How does a binder grip a surface where acidic and basic side chains sit among leucines and exposed backbone? Covering a polar group costs it its water, so each needs a new partner, while the greasy patches need a matching shape. That is the problem posed by this site on an HTH arsR-type domain-containing protein from Actinomycetes.

Target sequence: MTLTRAERIELLQAVADPVRWAVLEELADTTKCVCDIRKRVPVPANLLSYHLKVLRDTGLVTATRRGRWIDYALADDARRLMHAALPGGPAEGPA

The binder is a nanobody, numbered sequentially rather than by an antibody scheme.

Starting sequence: QVQLQESGGGLVQPGGSLRLSCAASGTIADIDILGWYRQAPGKERELVASISKRNIKLYAESVEGRFTISRDNVKNTLYLQMNSLKPEDTAMYYCRDDTSKSWGQGTQVTVSS

Co-folded model of the target and the binder:
Amino acid sequence: MTLTRAERIELLQAVADPVRWAVLEELADTTKCVCDIRKRVPVPANLLSYHLKVLRDTGLVTATRRGRWIDYALADDARRLMHAALPGGPAEGPA
Amino acid sequence: QVQLQESGGGLVQPGGSLRLSCAASGTIADIDILGWYRQAPGKERELVASISKRNIKLYAESVEGRFTISRDNVKNTLYLQMNSLKPEDTAMYYCRDDTSKSWGQGTQVTVSS
């Protein structure tokens, strides 16, 4: 449950974008393909792909192939990562 | 599906060191998240460390400062350097592709005098 300062900042920067925030909300409780994400996050597909790559590369989101579809989900530890990235003293632990 | 094979386990005295390796059949640079897990007898399997493509590393509190996860994309291998080993670290250690949820076979680490 520990990260360096640089890693914490990189994670917070990945979360602190309006499009990426909306994507994380859409994936909070369910796996979705690009088309389903776009129903609630109406940005061009190439822009969404860029944001999904940022989230994948930091370890917040995973992509799994399902036939010709790609399903996106929160990574298993995404909430732990986001919580651990917050600056500050004694944490209450993951909510 | 990526196939994973752990090695480097063994018997070591308290305070000793071991380096675990995990070889993958696919390209590890393409895997979103790789991790090391462990399971002691009578306990649930727990996360020890994970690493993202950006080399953002998450450690369990119990191993912080003693263990280091790393990957070598040239050798296509995930590592766990374990220092200052304690009897409480005794467990079967597994590597995992957290994206595909694939597991290795495990390698036993036993810390005993």

All structures and binding effects here, however believable, are computed rather than measured. Each candidate is made from, and compared with, the reference: the best design so far, initially the starting nanobody.

Binder Tyr59, in CDR2, makes a backbone-to-backbone hydrogen bond with target Thr2. What would you expect p.Tyr59Phe to do to binding, if anything?

Prediction: Probably weaken it. The candidate finds no reliable pose. Removing a side-chain hydroxyl should spare a backbone bond, so the contacts leave this unexplained.

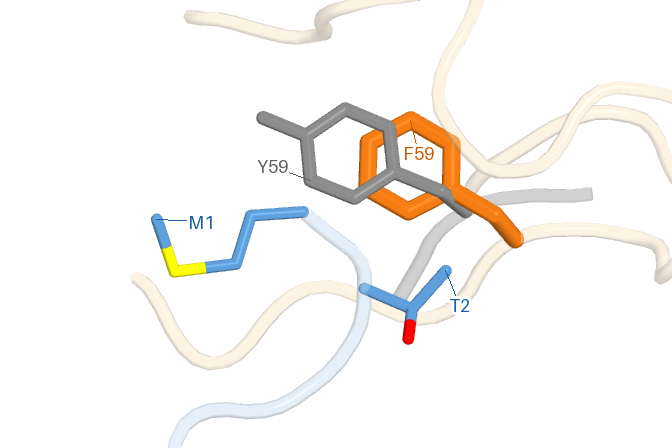
The p.Tyr59Phe site beside target Met1 and Thr2, with the old side chain gray, the new one orange and target residues blue. The close-ups each come from a single predicted structure, whose polar contacts are dashed; a bond that most other predictions lack is treated as absent in the text.

Binder Asp32, in CDR1, forms a salt bridge with target Arg56, rests against Thr62 and hydrogen-bonds to the Ala63 backbone; binder Tyr59 pairs with target Thr2. True or false: p.Asp32Thr + p.Tyr59His binds less tightly than the reference.

Prediction: True, less tightly. The model cannot place it with confidence, and either mutation could be responsible.

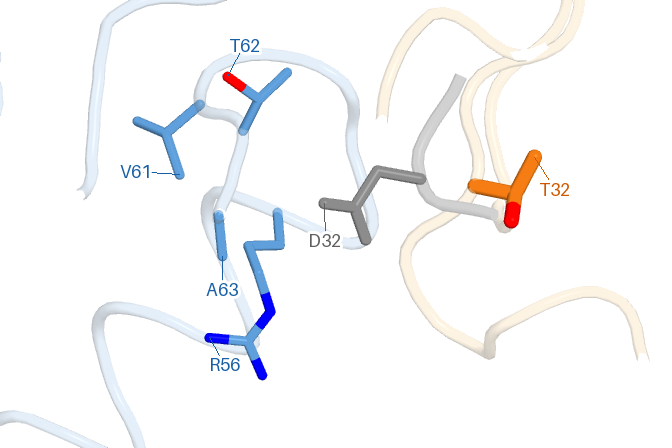
p.Asp32Thr near target Arg56, Thr62 and Ala63.

Binder Leu58, in CDR2, lies against target Met1, Asp77 and Leu81, while Thr99, in CDR3, only grazes target Thr62, Ala63 and Thr64. Would p.Leu58Ile + p.Thr99Val bind more weakly than the reference, or more strongly?

Prediction: Much more weakly, most likely, with no dependable pose. Isoleucine branches closer to the backbone and valine lacks threonine's hydroxyl, but their effects cannot be separated.

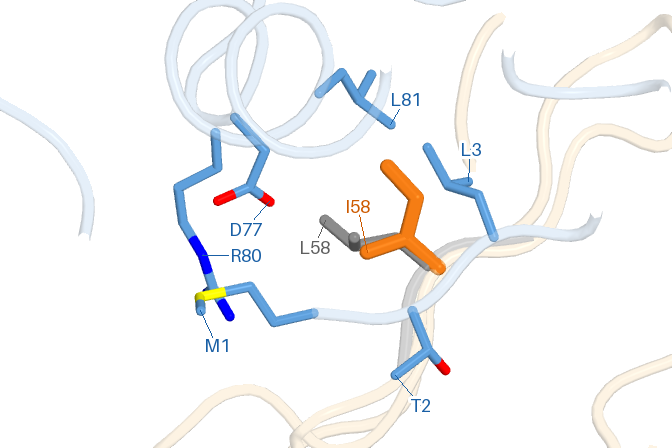
p.Leu58Ile laid onto the earlier design's pose, near target Met1, Asp77 and Leu81.

Binder Ile56, in CDR2, nestles among target Glu7, Glu10, Leu11 and Thr58, all on helices. Should we expect p.Ile56Phe to boost binding?

Prediction: No, expect a steep decline. No convincing complex emerges. Phenylalanine is also hydrophobic, so its broad, rigid ring probably has the wrong shape for this niche.

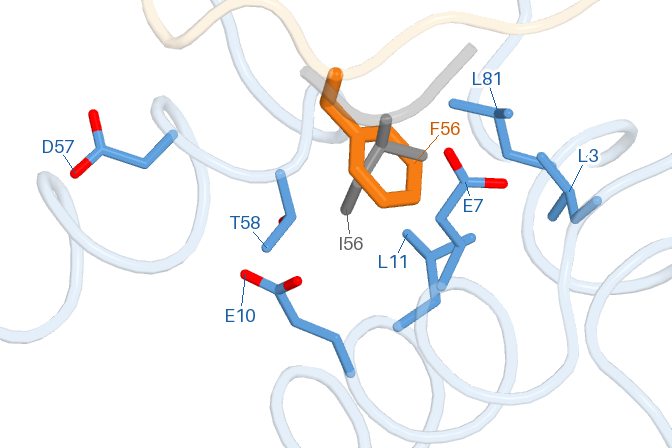
p.Ile56Phe among target Glu7, Glu10, Leu11 and Thr58.

Binder Asp98, in CDR3, sits near the like charge of target Asp77. Does p.Asp98Gln bind more tightly than the reference?

Prediction: Yes, more tightly. Gln98 hydrogen-bonds to target Asp77 and to the backbone of Asp76, against which it also packs. A neutral amide probably replaces repulsion with hydrogen bonding in this acidic loop. Binder Ile33 loses touch with target Thr62, and binder Leu58 with target Asp77, but this candidate becomes the reference.

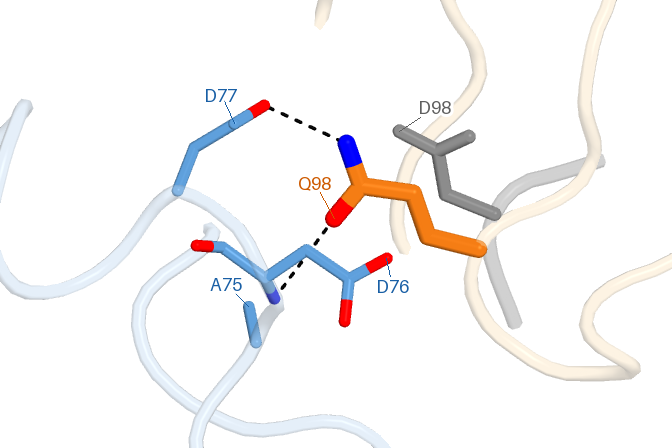
p.Asp98Gln beside target Ala75, Asp76 and Asp77.

Binder Lys53, in CDR2, leans on target Asp57 and lies close to the positive Arg56. What effect, if any, would you expect from p.Lys53Gln?

Prediction: Probably none, so the reference stays. Gln53 still leans on target Asp57. Relief from repulsion may be offset by losing a positive charge near that aspartate.

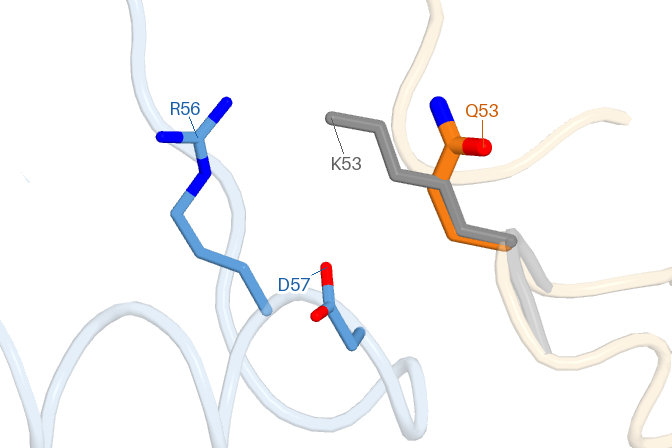
p.Lys53Gln beside target Arg56 and Asp57.

Binder Asp32 engages target Arg56, Thr62 and Ala63, and binder Tyr59 pairs with target Thr2. True or false: p.Asp32Trp + p.Tyr59Phe binds less tightly than the reference.

Prediction: True, far less tightly, and its pose is uncertain. Tryptophan may crowd a polar site, though p.Tyr59Phe has already fared poorly alone.

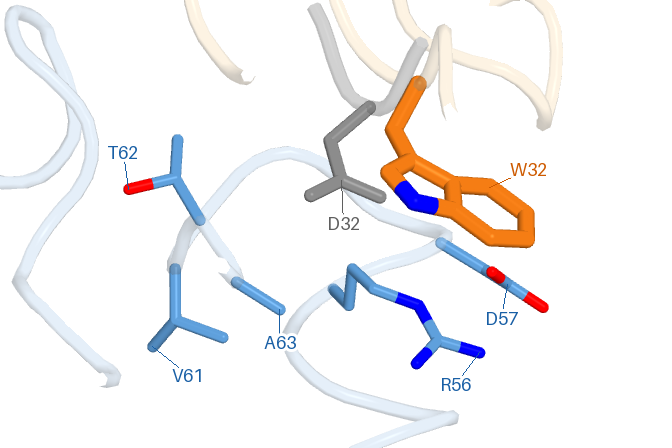
p.Asp32Trp near target Arg56, Thr62 and Ala63.

Binder Ser52, in CDR2, hydrogen-bonds to the backbone of target Asp57 and touches Thr58. Would p.Ser52Gly make binding weaker or stronger?

Prediction: Much weaker, most likely. The model settles on no clear pose. Glycine has no hydroxyl to offer the target backbone and may also loosen the loop.

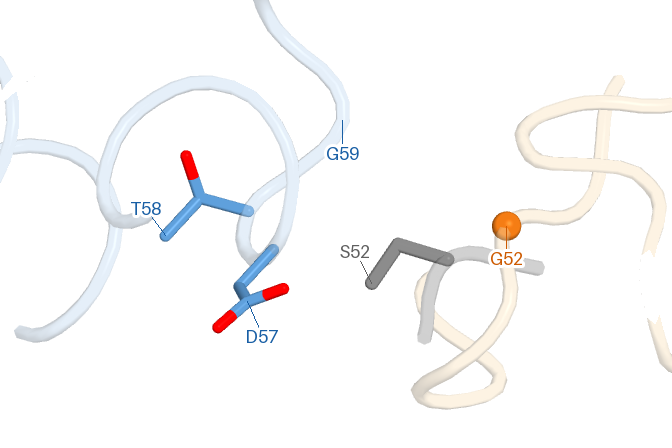
p.Ser52Gly beside target Asp57, Thr58 and Gly59.

Binder Asp32 bridges to target Arg56, and binder Ile56 fills the niche by target Leu11 and Thr58. Should we expect p.Asp32Glu + p.Ile56Thr to boost binding?

Prediction: No, expect a large drop, with no trustworthy pose. Glutamate keeps the charge but reaches farther, while threonine is smaller and more polar than isoleucine. Either could spoil the fit.

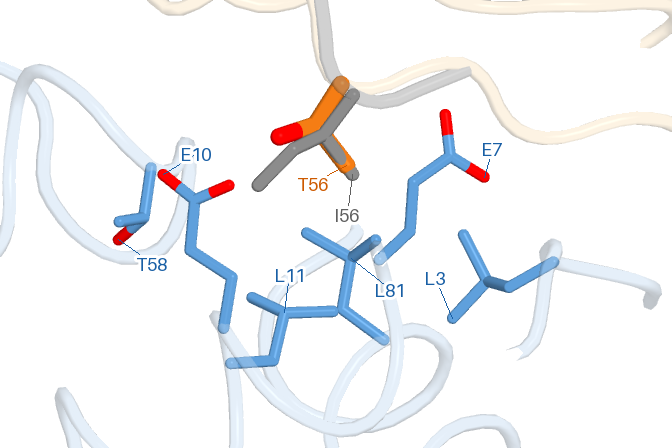
p.Ile56Thr laid onto the earlier design's pose, among target Glu7, Glu10, Leu11 and Thr58.

Binder Tyr59 pairs with target Thr2, and binder Gln98 hydrogen-bonds to target Asp76 and Asp77. Does p.Tyr59Ile + p.Gln98Arg bind more tightly than the reference?

Prediction: No, less tightly. Ile59 merely brushes target Met1 and Thr2. Arg98 forms a salt bridge with target Asp77, but binder Arg96 and Lys101 lose theirs with target Asp76. Despite some added packing elsewhere, the new bridge apparently fails to repay these losses.

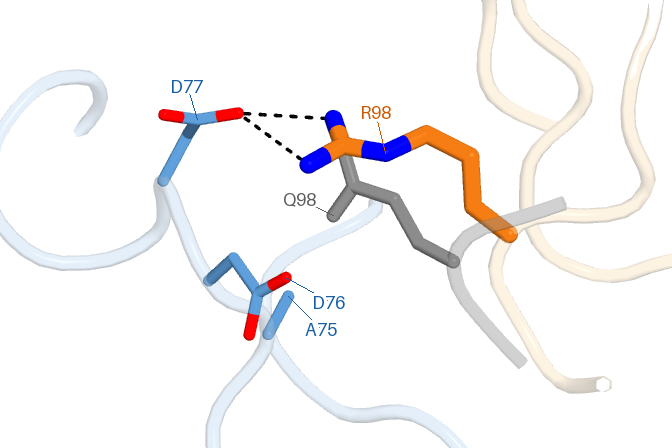
p.Gln98Arg beside target Asp76 and Asp77.

Binder Ile33, in CDR1, rests on target Gly59, and binder Arg96, in CDR3, forms a salt bridge with target Asp76. What would you expect p.Ile33Val + p.Arg96Lys to do to binding?

Prediction: Probably strengthen it, making this the new reference. Val33 and Lys96 keep the same partners, so the contacts do not explain the gain, and neither mutation can be credited alone.

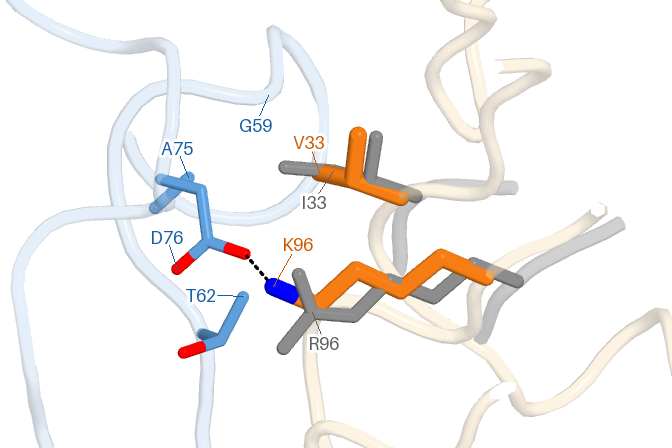
p.Ile33Val + p.Arg96Lys with target Gly59, Thr62, Ala75 and Asp76.

In CDR3, binder Thr99 now hydrogen-bonds through its backbone to target Thr64, while binder Ser100 has no lasting contact. True or false: p.Thr99Asn + p.Ser100Tyr binds less tightly than the reference.

Prediction: False; it binds more tightly and becomes the reference. Asn99 packs against target Thr62 and hydrogen-bonds to the Ala63 backbone. Tyr100 lies on target Thr64 and hydrogen-bonds to the Arg65 backbone, and binder Lys101 gains packing on target Asp76. Together, the mutations seem to cover more of the target strand while satisfying its exposed backbone.

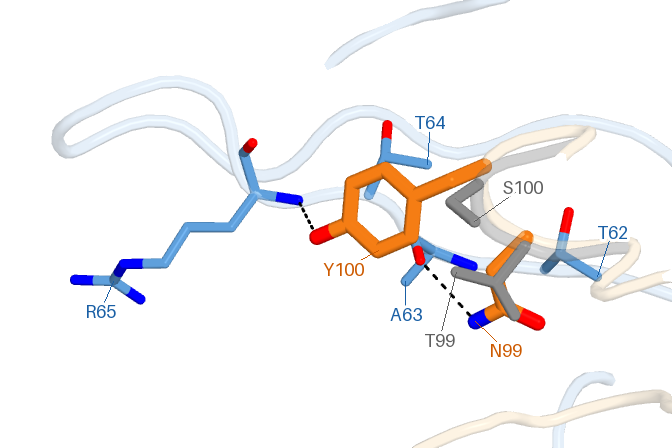
p.Thr99Asn + p.Ser100Tyr along target Thr62, Ala63, Thr64 and Arg65.

Binder Asp32 still bridges to target Arg56, and binder Tyr59 pairs with target Thr2. Would p.Asp32Asn + p.Tyr59Lys bind more weakly than the reference, or more strongly?

Prediction: Probably neither, and the reference stays. Asn32 gives up the salt bridge but keeps the packing and the bond to target Ala63, suggesting that shape matters more than charge here. Lys59 keeps the backbone pairing. Compensation is possible, since binder Glu61 gains packing and binder Glu64 a hydrogen bond at target Thr2, while binder Tyr37 loses its bond to target Asp77.

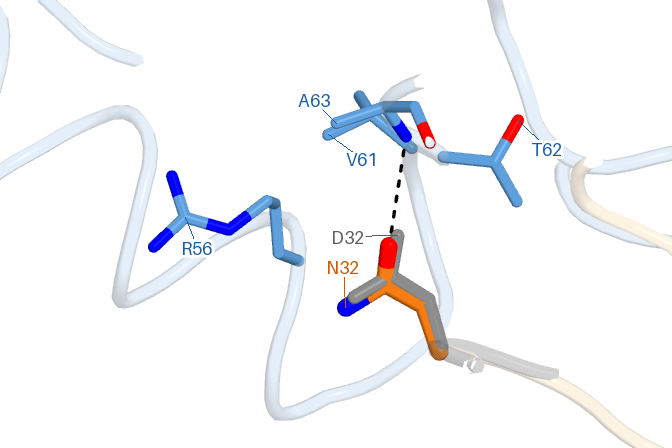
p.Asp32Asn near target Arg56, Thr62 and Ala63.

Binder Tyr59 holds target Thr2 backbone to backbone. Should we expect p.Tyr59Ser to boost binding?

Prediction: No, expect about the same, leaving the reference in place. Ser59 keeps the bond, and binder Glu61 comes to rest on target Thr2. The ring seems dispensable in this reference, which leaves the earlier result with phenylalanine puzzling.

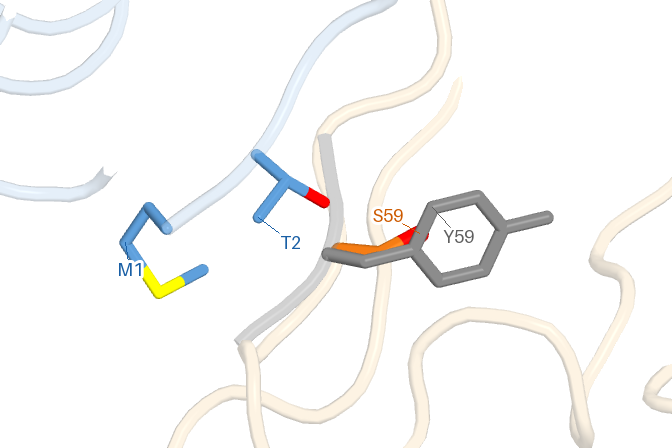
p.Tyr59Ser beside target Met1 and Thr2.

Binder Ser52 bonds to the backbone of target Asp57, and binder Ile56 touches target Glu7, Glu10, Leu11 and Thr58. Does p.Ser52Ile + p.Ile56Met bind more tightly than the reference?

Prediction: No, far less tightly. Ile52 lies on target Thr58 and Gly59 without the hydrogen bond. Met56 reaches target Leu3 and keeps Glu7 and Leu11, but leaves Glu10 and Thr58. Binder Tyr37, Leu47 and Arg54 also lose contacts, suggesting that the pair unseats the wider interface.

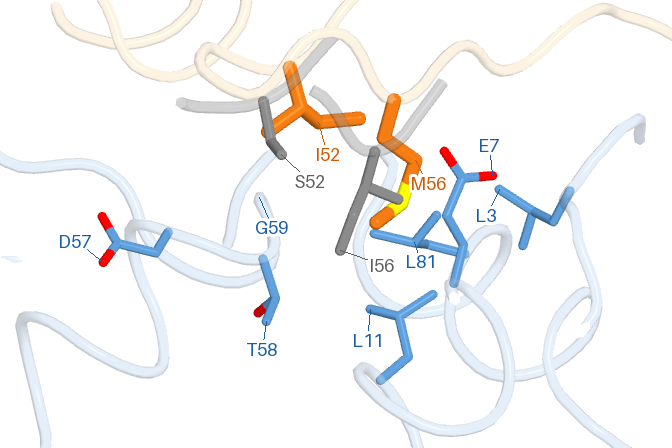
p.Ser52Ile + p.Ile56Met with target Leu3, Glu7, Leu11, Asp57, Thr58 and Gly59.

Binder Ile56 spans the niche from target Glu7, Glu10 and Leu11 to Thr58. What would you expect p.Ile56Val to do to binding?

Prediction: Probably weaken it. Val56 keeps target Glu7 and Thr58 but no longer reaches Glu10 or Leu11. One carbon fewer apparently leaves the niche underfilled.

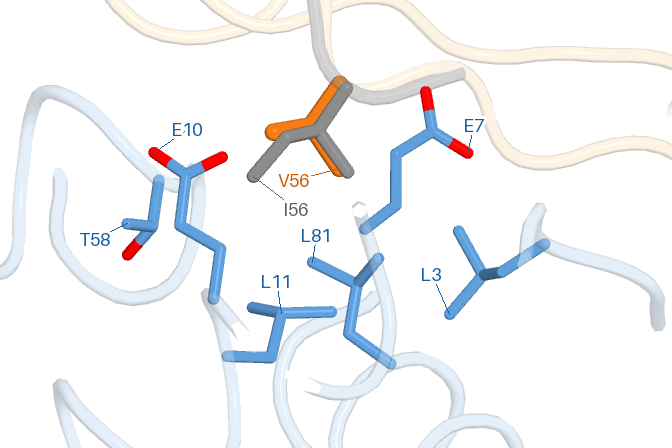
p.Ile56Val among target Glu7, Glu10, Leu11 and Thr58.

Binder Val33 rests on target Gly59, and binder Ser52 bonds to the backbone of target Asp57. True or false: p.Val33Ile + p.Ser52Leu binds less tightly than the reference.

Prediction: True, by a wide margin. Ile33 shifts to target Thr62, and Leu52 touches target Gly59 without serine's hydrogen bond. Binder Glu64 gains a bond to target Met1, but binder Tyr37, Leu47 and Arg54 again lose contacts. Position 52 is the likelier cause, since earlier references accommodate Ile33.

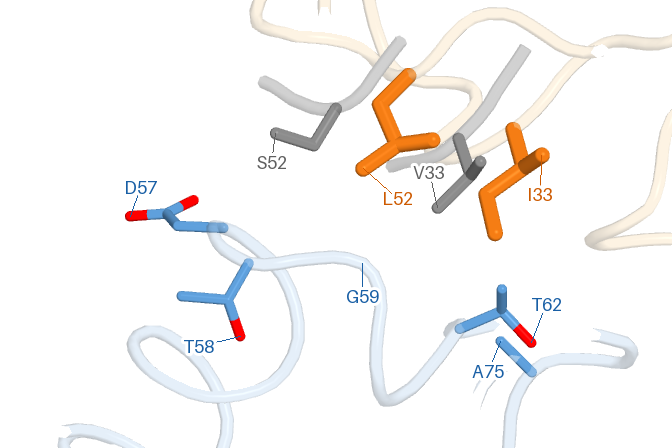
p.Val33Ile + p.Ser52Leu with target Asp57, Thr58, Gly59 and Thr62.

Binder Ile56 sits by target Glu7, Glu10, Leu11 and Thr58, and binder Tyr59 pairs with target Thr2. Would p.Ile56Asp + p.Tyr59Phe bind more weakly than the reference, or more strongly?

Prediction: Far more weakly, most likely, with no credible pose. Aspartate would bury a negative charge beside target glutamates, although Phe59 may contribute too.

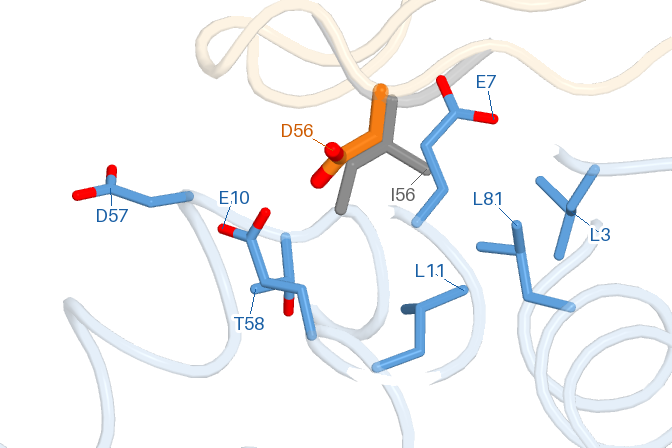
p.Ile56Asp laid onto the earlier design's pose, among target Glu7, Glu10, Leu11 and Thr58.

Binder Ile56 occupies the helical niche by target Leu11, and binder Asn99 engages target Thr62 and Ala63. Should we expect p.Ile56Tyr + p.Asn99Tyr to boost binding?

Prediction: No, expect a sharp decline. The model cannot position it reliably. Tyr56 probably fits as poorly as phenylalanine does, and Tyr99 may disturb the strand contacts.

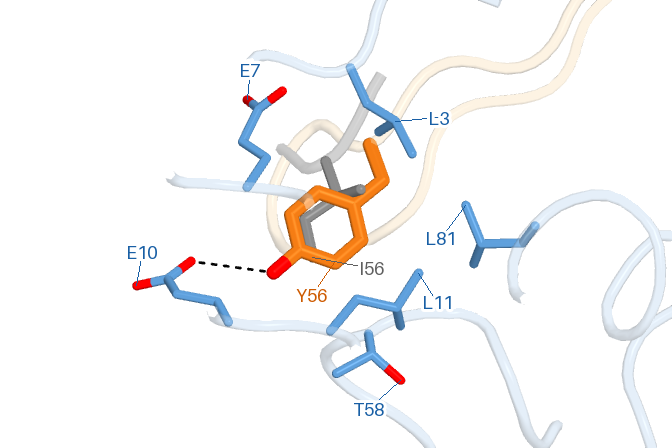
p.Ile56Tyr among target Glu7, Glu10, Leu11 and Thr58.

The best design overall carries p.Ile33Val + p.Arg96Lys + p.Asp98Gln + p.Thr99Asn + p.Ser100Tyr. It is predicted to bind far better than the starting nanobody, through a confidently modelled interface.

Final sequence: QVQLQESGGGLVQPGGSLRLSCAASGTIADIDVLGWYRQAPGKERELVASISKRNIKLYAESVEGRFTISRDNVKNTLYLQMNSLKPEDTAMYYCKDQNYKSWGQGTQVTVSS

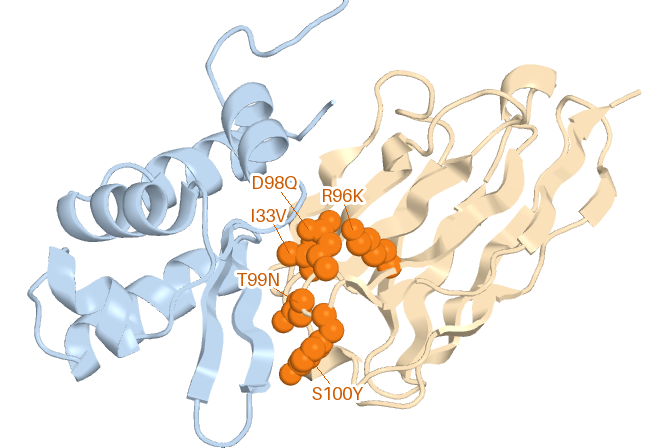
The final complex, with the target pale blue, the binder pale orange and side chains that differ from the start as orange spheres.

What does this target want from a binder? The predictions favor a closely fitted CDR2, with a small hydroxyl side chain at 52 for the backbone of target Asp57 and isoleucine at 56 for the niche by target Leu11. Around them, binder Arg54 bridges to target Glu10, Leu58 covers target Met1, Leu3 and Leu81, and position 59 pairs with the target Thr2 backbone, accepting tyrosine or serine. In CDR1, they favor aspartate, or possibly asparagine, at 32, beside Val33.

In CDR3, they favor a neutral amide at 98 for the target's acidic loop, flanked by lysines at 96 and 101 that bridge to target Asp76. Asn99 and Tyr100 together cover the target strand from Thr62 to Arg65.

The predictions argue against an acid at binder position 98 and against glycine, or probably any bulky hydrophobe, at 52. At 56, they disfavor rings and shorter side chains, and probably polar ones too.